# Side-chain swaps in an antibody Fv modelled against a FlbD family protein

The target is a flagellar FlbD family protein from Enterobacteriaceae.

Target sequence (residues written without a prefix): MKAIIKLSKRATIEKQGKYGWESESIYEPIFINVDRIETFYFAGLTLIKLASGDRVEVRETPEEIIALLEGEVAA

Starting Fv (heavy chain H: and light chain L:, each numbered sequentially): VH: QVQLQESGPGLVAPSQSLSITCTVSGFSITRKLFNWVRQPPGKGLEWLGMIYHKGAVNYNSALKSRLSISKDNSKSQVFLKMNSLHTDDTARYYCARIKNLPMDYWGQGTTLTVSS VL: DIVLTQSPASLSASVGETVTITCRASGNIGNYLAWYQQKQGKSPQLLVYYANKLADGVPSRFSGSGSGTQYSLKINSLQPDDFGSYYCQHSVSLPFTFGGGTKLEIK

The predicted pose of the binder on its target:
């Protein structure tokens, strides 16, 4: 059973469009040690609170994260 | 075999405190999430809070000021504490394991009566 | 908070009949709905999750359906062991809430 899980973190990038800078959401892989996850719940995306106090928005659902914690689904 | 078993004081006076222990067997609680749920006599179910695998908790906001949920992985135990009891806190209290967000295993529950 | 409204509140039926219990949500819950059975004097037991998936060991005469704000639990060919109370519960957001319950009694 792995202590590190792969999730899809929301990030915002700025790109130059025709009429100025535009913001776009992208999803980047992030590898998180499950022992550093304090809470997670749905709030538009899944909001994860880390032990550092940082918050990360991920595309995976709370149900999917629970399965990853239990080692039932690796993909 | 999976088993969750709650134990608590049974009868408590108003204004005092409640402590309930959920003892878990048949699996490790280290990576599991649990809910506490209560049911007043003849009434429906009320969610009290959810404890995450590392011990952080989301509480029912109406009760948050009086609730404390914790666990001890080495003892395979999950704890519920509630202060400043009212007669309205009379209920059967359950611990339940979370899987796929619903609760797949429930303890048998323990009854708390708050009576003067 | 999302409110779940179950109907009917109580229901009498005979062994062998088919019954349907409904659960209406005050907002879209995206199929994050579970059904529990609670027999007299016992703890609740999971029957259905994600609106329509049977929990392990649950007989196929139980089925869940619905989407959005409207959900149903159907019990085909009632058995004596099916009498008791049924609750829906959503898990789309915090706080989790339960329906008020449906008591199913033997006629």
């Amino acid at each position: 059973m792995k202590a590190i899980i792969k999730l899809s973190k929301r990030a915002t990038i700025e790109k130059q469009g025709k009429y100025g800078w535009e913001s776009e959401s992208i999803y980047e892989p992030i590898f998180i040690n499950v022992d550093r996850i304090e809470t997670f719940y749905f709030a538009g995306l899944t909001l994860i609170k880390l032990a550092s106090g940082d918050r990360v928005e991920v595309r995976e659902t709370p149900e999917e994260i629970i399965a990853l914690l239990e080692g039932e689904v690796a993909a | 075999q999976v088993q969750l078993q709650e134990s608590g004081p049974g009868l408590v006076a108003p204004s005092q405190s409640l402590s309930i222990t959920c003892t878990v067997s048949g699996f490790s609680i280290t990576r599991k999430l649990f809910n506490w749920v209560r049911q007043p006599p003849g009434k429906g179910l009320e969610w009290l809070g959810m404890i995450y695998h590392k011990g952080a908790v989301n509480y029912n906001s109406a009760l948050k000021s009086r609730l404390s949920i914790s666990k001890d992985n080495s003892k395979s135990q999950v704890f519920l504490k509630m202060n400043s009891l009212h007669t309205d806190d009379t209920a059967r209290y359950y611990c339940a394991r979370i899987k796929n967000l619903p609760m797949d295993y429930w303890g048998q529950g323990t009854t708390l009566t708050v009576s003067s | 908070d999302i409110v779940l409204t179950q109907s009917p509140a109580s229901l009498s039926a005979s062994v062998g009949e088919t019954v349907t219990i409904t659960c209406r949500a005050s907002g879209n819950i995206g199929n994050y709905l579970a059904w529990y059975q609670q027999k007299q004097g016992k703890s609740p037991q999971l029957l259905v999750y994600y609106a329509n998936k049977l929990a392990d060991g649950v007989p196929s005469r139980f089925s869940g359906s619905g989407s959005g704000t409207q959900y149903s639990l159907k019990i085909n060919s009632l058995q004596p062991d099916d009498f008791g109370s049924y609750y829906c519960q959503h898990s789309v957001s915090l706080p989790f809430t339960f329906g008020g319950g449906t008591k199913l009694e033997i006629k």

Every complex described here is a computed model, and every binding outcome is a prediction drawn from such models.

## Trial 1. L:L94F

The swap L:L94F, in CDR-L3, is computed to be favorable. Both leucine and phenylalanine rest against target Y41, so the gain may come from a better fit between two aromatic rings. It comes even though H:Y52 and H:A56 loosen their contact with target E38. This variant becomes the working design.

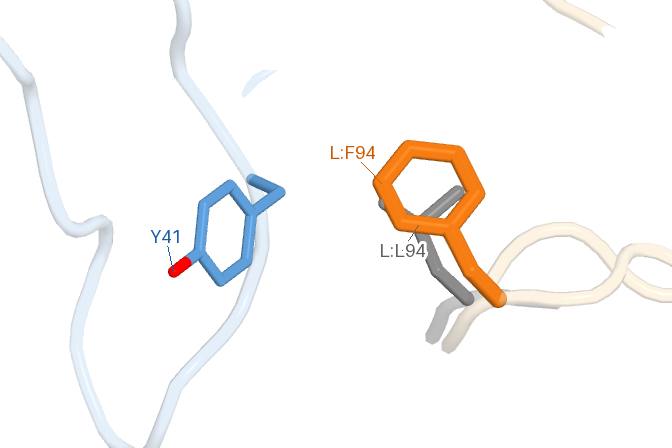
L:L94F beside target Y41, with the old side chain in gray, the new one in orange and the target residue in blue. Dashes in these pictures mark polar contacts in a single prediction; the discussion ignores those that don't recur across predictions.

## Trial 2. H:L101V

With H:L101V in CDR-H3, predicted binding is much weaker. The leucine lies against P62, E63 and I66 on a target helix, whereas valine finds no lasting contact and the Fv adopts a different pose. Shorter and branched closer to the backbone, valine probably cannot reach this surface. The working design keeps leucine.

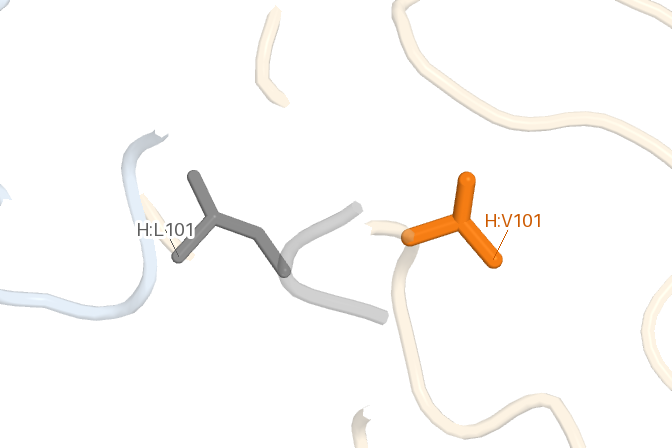
H:L101V, with the old binder superposed on the new pose and no target residue near enough to draw.

## Trial 3. H:A56Y

H:A56Y, in CDR-H2, is expected to hurt. Alanine only grazes target E38 and T39, while tyrosine presses against both and forms a hydrogen bond to E38. L:Y32 also gains contact with target E63. These added interactions do not explain the decline, and alanine stays.

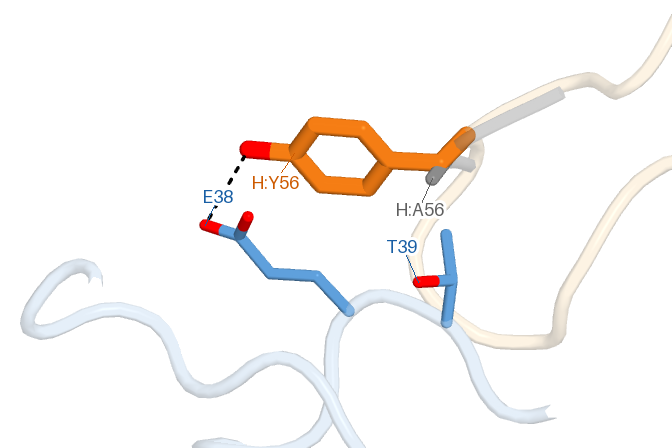
H:A56Y next to target E38 and T39.

## Trial 4. H:R31N

The CDR-H1 swap H:R31N is computed to be unfavorable. Arginine lies against target V34 and L69, but asparagine merely brushes L69 and E70, and neighboring H:K32 loses its salt bridge to E70. Although charged at its tip, arginine has a long hydrocarbon stem, which may cover this nonpolar patch better than a short amide can. The swap is dropped.

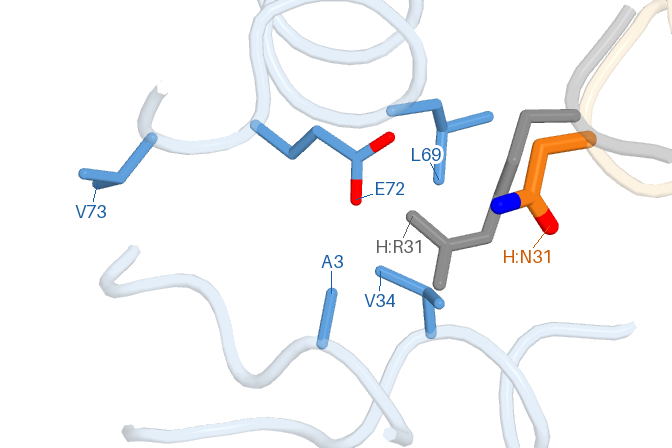
H:R31N among target A3, V34, L69, E72 and V73.

## Trial 5. H:L33N

Predicted binding is far weaker after H:L33N in CDR-H1. Leucine sits against target F40 and I66, spanning a strand and a helix, whereas the asparagine variant cannot be placed reliably on the target. A polar amide is probably a poor match for this hydrophobic surface, where it would shed water with little compensation. Leucine is retained.

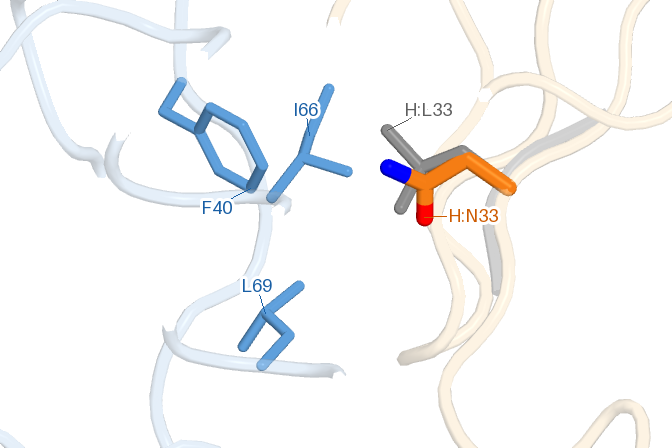
H:L33N superposed on the earlier pose, with target F40, I66 and L69.

## Trial 6. L:Y32F

L:Y32F, in CDR-L1, is expected to hurt considerably. Tyrosine contacts target F42, while phenylalanine meets T61 instead. The pose shifts, and H:L33 comes away from target F40. Since only a hydroxyl is removed, that group may help position the ring, although no specific hydrogen bond accounts for the effect. The working design is unchanged.

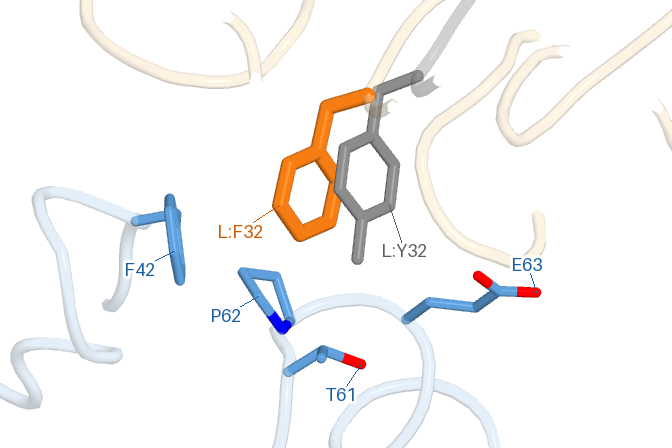
L:Y32F near target F42, T61, P62 and E63.

## Trial 7. H:I98L

In CDR-H3, H:I98L is computed to be strongly unfavorable. Isoleucine is only marginally in contact with target I66 and E70. Leucine settles against I66, but the salt bridge from H:K32 to E70 disappears. Moving the side chain's branch point may disturb how the neighboring loops fit together, at a cost that outweighs the new contact. Isoleucine stays.

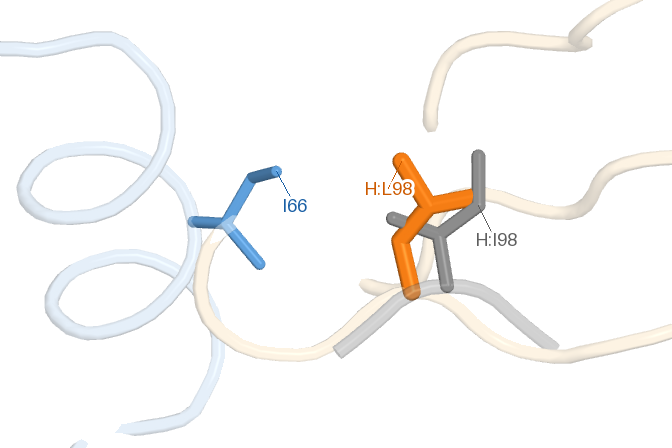
H:I98L alongside target I66.

## Trial 8. H:K54P

The CDR-H2 swap H:K54P makes predicted binding much weaker. Lysine rests on target D35, and with proline the model finds no trustworthy arrangement of the complex. Proline restricts the backbone and lacks an amide hydrogen, so it may distort the loop that also presents H:Y52 and H:H53 to the target. It is not carried forward.

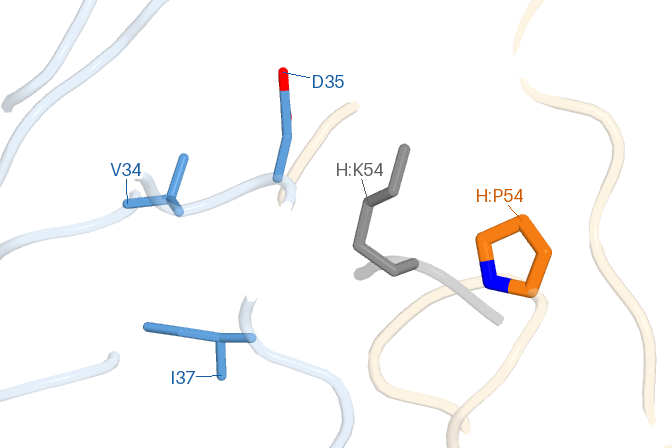
H:K54P overlaid on the earlier pose, with target V34, D35 and I37.

## Trial 9. H:H53W

H:H53W, also in CDR-H2, is expected to hurt greatly. Histidine forms a hydrogen bond to the backbone of target V34 and nestles against I37 and L69. The tryptophan variant has no dependable pose, so its contacts cannot be read. Its larger ring system plausibly fails to fit while preserving that bond. Histidine is kept.

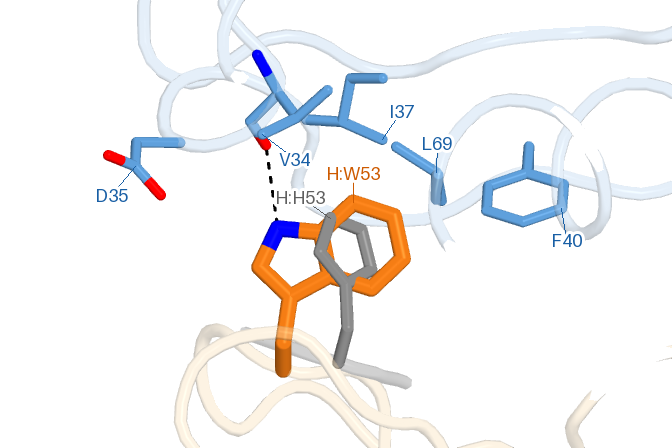
H:H53W with target V34, D35, I37, F40 and L69.

## Trial 10. H:R31Y

Predicted binding is weaker with H:R31Y in CDR-H1. Tyrosine preserves arginine's contacts with target V34 and L69, reaches D35 and V73, and hydrogen-bonds to D35. However, H:K32 loses its salt bridge to E70, and H:L101 loses contact with P62. Asparagine at this position costs the same bridge, which suggests that arginine helps keep its neighbor in place. The working design retains arginine.

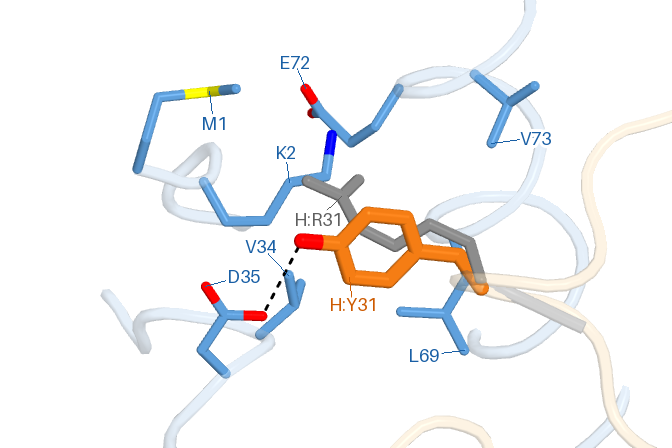
H:R31Y amid target residues including V34, D35, L69 and V73.

## Trial 11. H:H53I

The swap H:H53I in CDR-H2 is computed to be highly unfavorable. Isoleucine touches target V34 and L69, but gives up histidine's contact with I37 and its hydrogen bond to the V34 backbone. H:Y52 regains target E38, while H:L33 loses F40. Taken with the tryptophan result, this suggests that the site needs both a compact shape and a well-placed polar group. Histidine again stays.

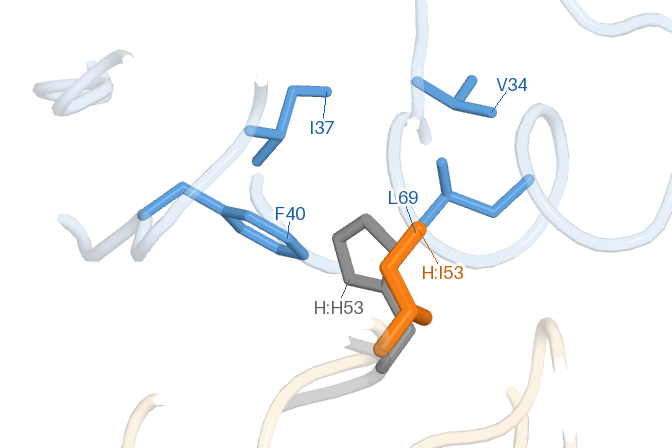
H:H53I beside target V34, I37, F40 and L69.

## Trial 12. H:N100Y

Predicted binding is stronger with H:N100Y in CDR-H3. Asparagine and tyrosine both lie against target E63, but the ring may offer a broader surface to the glutamate's hydrocarbon portion. H:Y52 and H:A56 also recover their contacts with target E38, so part of the benefit may come from how the whole Fv sits. The swap joins L:L94F in the working design.

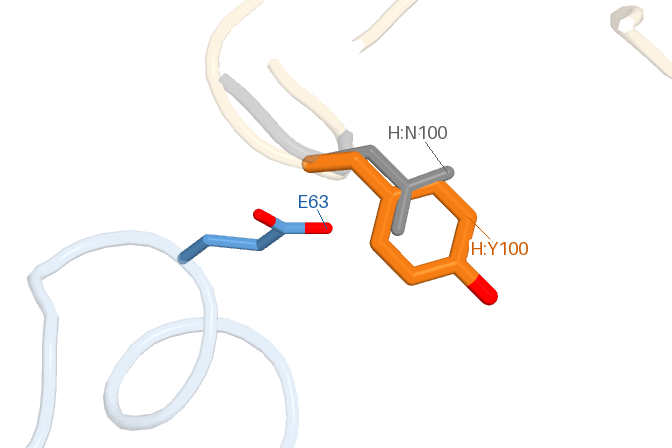
H:N100Y next to target E63.

## Trial 13. H:L33Y

H:L33Y, in CDR-H1, is expected to hurt substantially. Tyrosine keeps leucine's contacts with target F40 and I66 and extends to L69. Meanwhile H:R31 and H:H53 both lose L69 and H:L101 loses E63, although H:R31 gains a salt bridge to D35. The larger ring appears to crowd its neighbors off the target. Together with the asparagine result, this points to a need for a nonpolar residue of moderate size, and leucine remains.

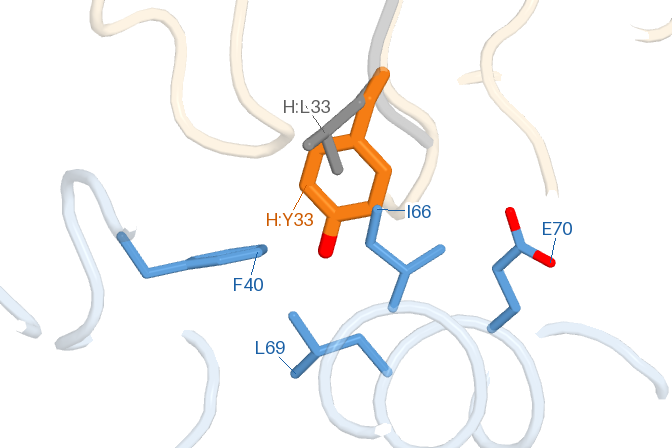
H:L33Y near target F40, I66, L69 and E70.

## Trial 14. H:K99H

The CDR-H3 swap H:K99H is computed to be unfavorable. Lysine only skims target E70, whereas histidine forms a hydrogen bond with it, so the contacts alone do not explain the outcome. One possibility is that a mostly neutral histidine forfeits lysine's longer-range attraction to this acidic region. Lysine is kept.

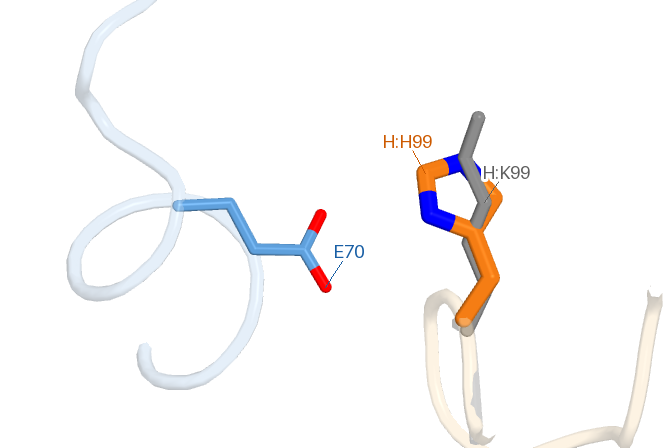
H:K99H alongside target E70.

## Trial 15. L:F94I

With L:F94I in CDR-L3, predicted binding is far weaker. Isoleucine still meets target Y41, as phenylalanine does, but H:Y100 loses its contact with E63. Phenylalanine fares better than both leucine and isoleucine here, which suggests that a flat aromatic face suits Y41 and may help seat the rest of the Fv. The working design keeps phenylalanine.

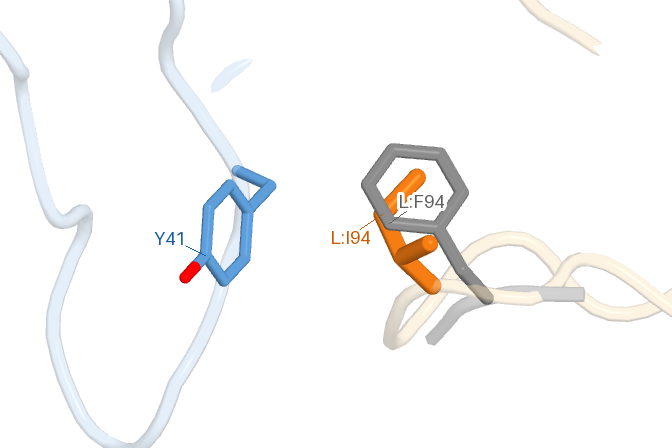
L:F94I beside target Y41.

## The final design and what the target favors

The best design overall is L:L94F/H:N100Y. Its predicted binding is stronger than that of the starting Fv, and its interface is modelled with confidence.

Final sequence: VH: QVQLQESGPGLVAPSQSLSITCTVSGFSITRKLFNWVRQPPGKGLEWLGMIYHKGAVNYNSALKSRLSISKDNSKSQVFLKMNSLHTDDTARYYCARIKYLPMDYWGQGTTLTVSS VL: DIVLTQSPASLSASVGETVTITCRASGNIGNYLAWYQQKQGKSPQLLVYYANKLADGVPSRFSGSGSGTQYSLKINSLQPDDFGSYYCQHSVSFPFTFGGGTKLEIK

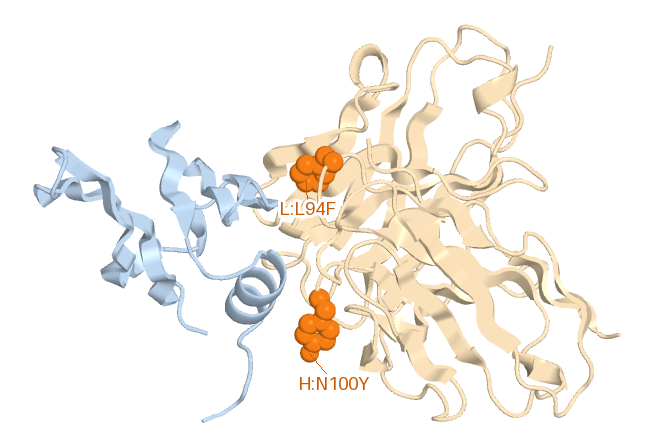
The whole final complex, with the target in pale blue, the binder in pale orange and the side chains changed by L:L94F/H:N100Y as orange spheres.

The predictions favor medium-sized hydrophobic side chains where the target's strand and helix meet. In the final model, H:L33 covers F40 and I66, and H:L101 lies against F42, P62 and E63. Around them, aromatic residues are preferred: phenylalanine at L:94 against Y41, tyrosine at H:100 against E63, and tyrosine, with its hydroxyl, at L:32 against F42.

CDR-H2 supplies hydrogen bonds to the target backbone. H:Y52, whose replacement is untested, bonds to F40, and a compact histidine at H:53 bonds to V34 and I37. The models also favor a small alanine at H:56 beside E38, isoleucine at H:98, and long basic side chains at H:31, H:54 and H:99, with H:K32 staying close to E70.

The predictions argue against shortening H:L101, making H:L33 polar or bulky, replacing H:H53 with a larger or purely nonpolar residue, placing proline at H:54, and returning L:94 to an aliphatic side chain. They also give no reason to pursue extra contacts for their own sake: several swaps add hydrogen bonds or packing and still weaken predicted binding, often while other binder residues lose their hold on the target.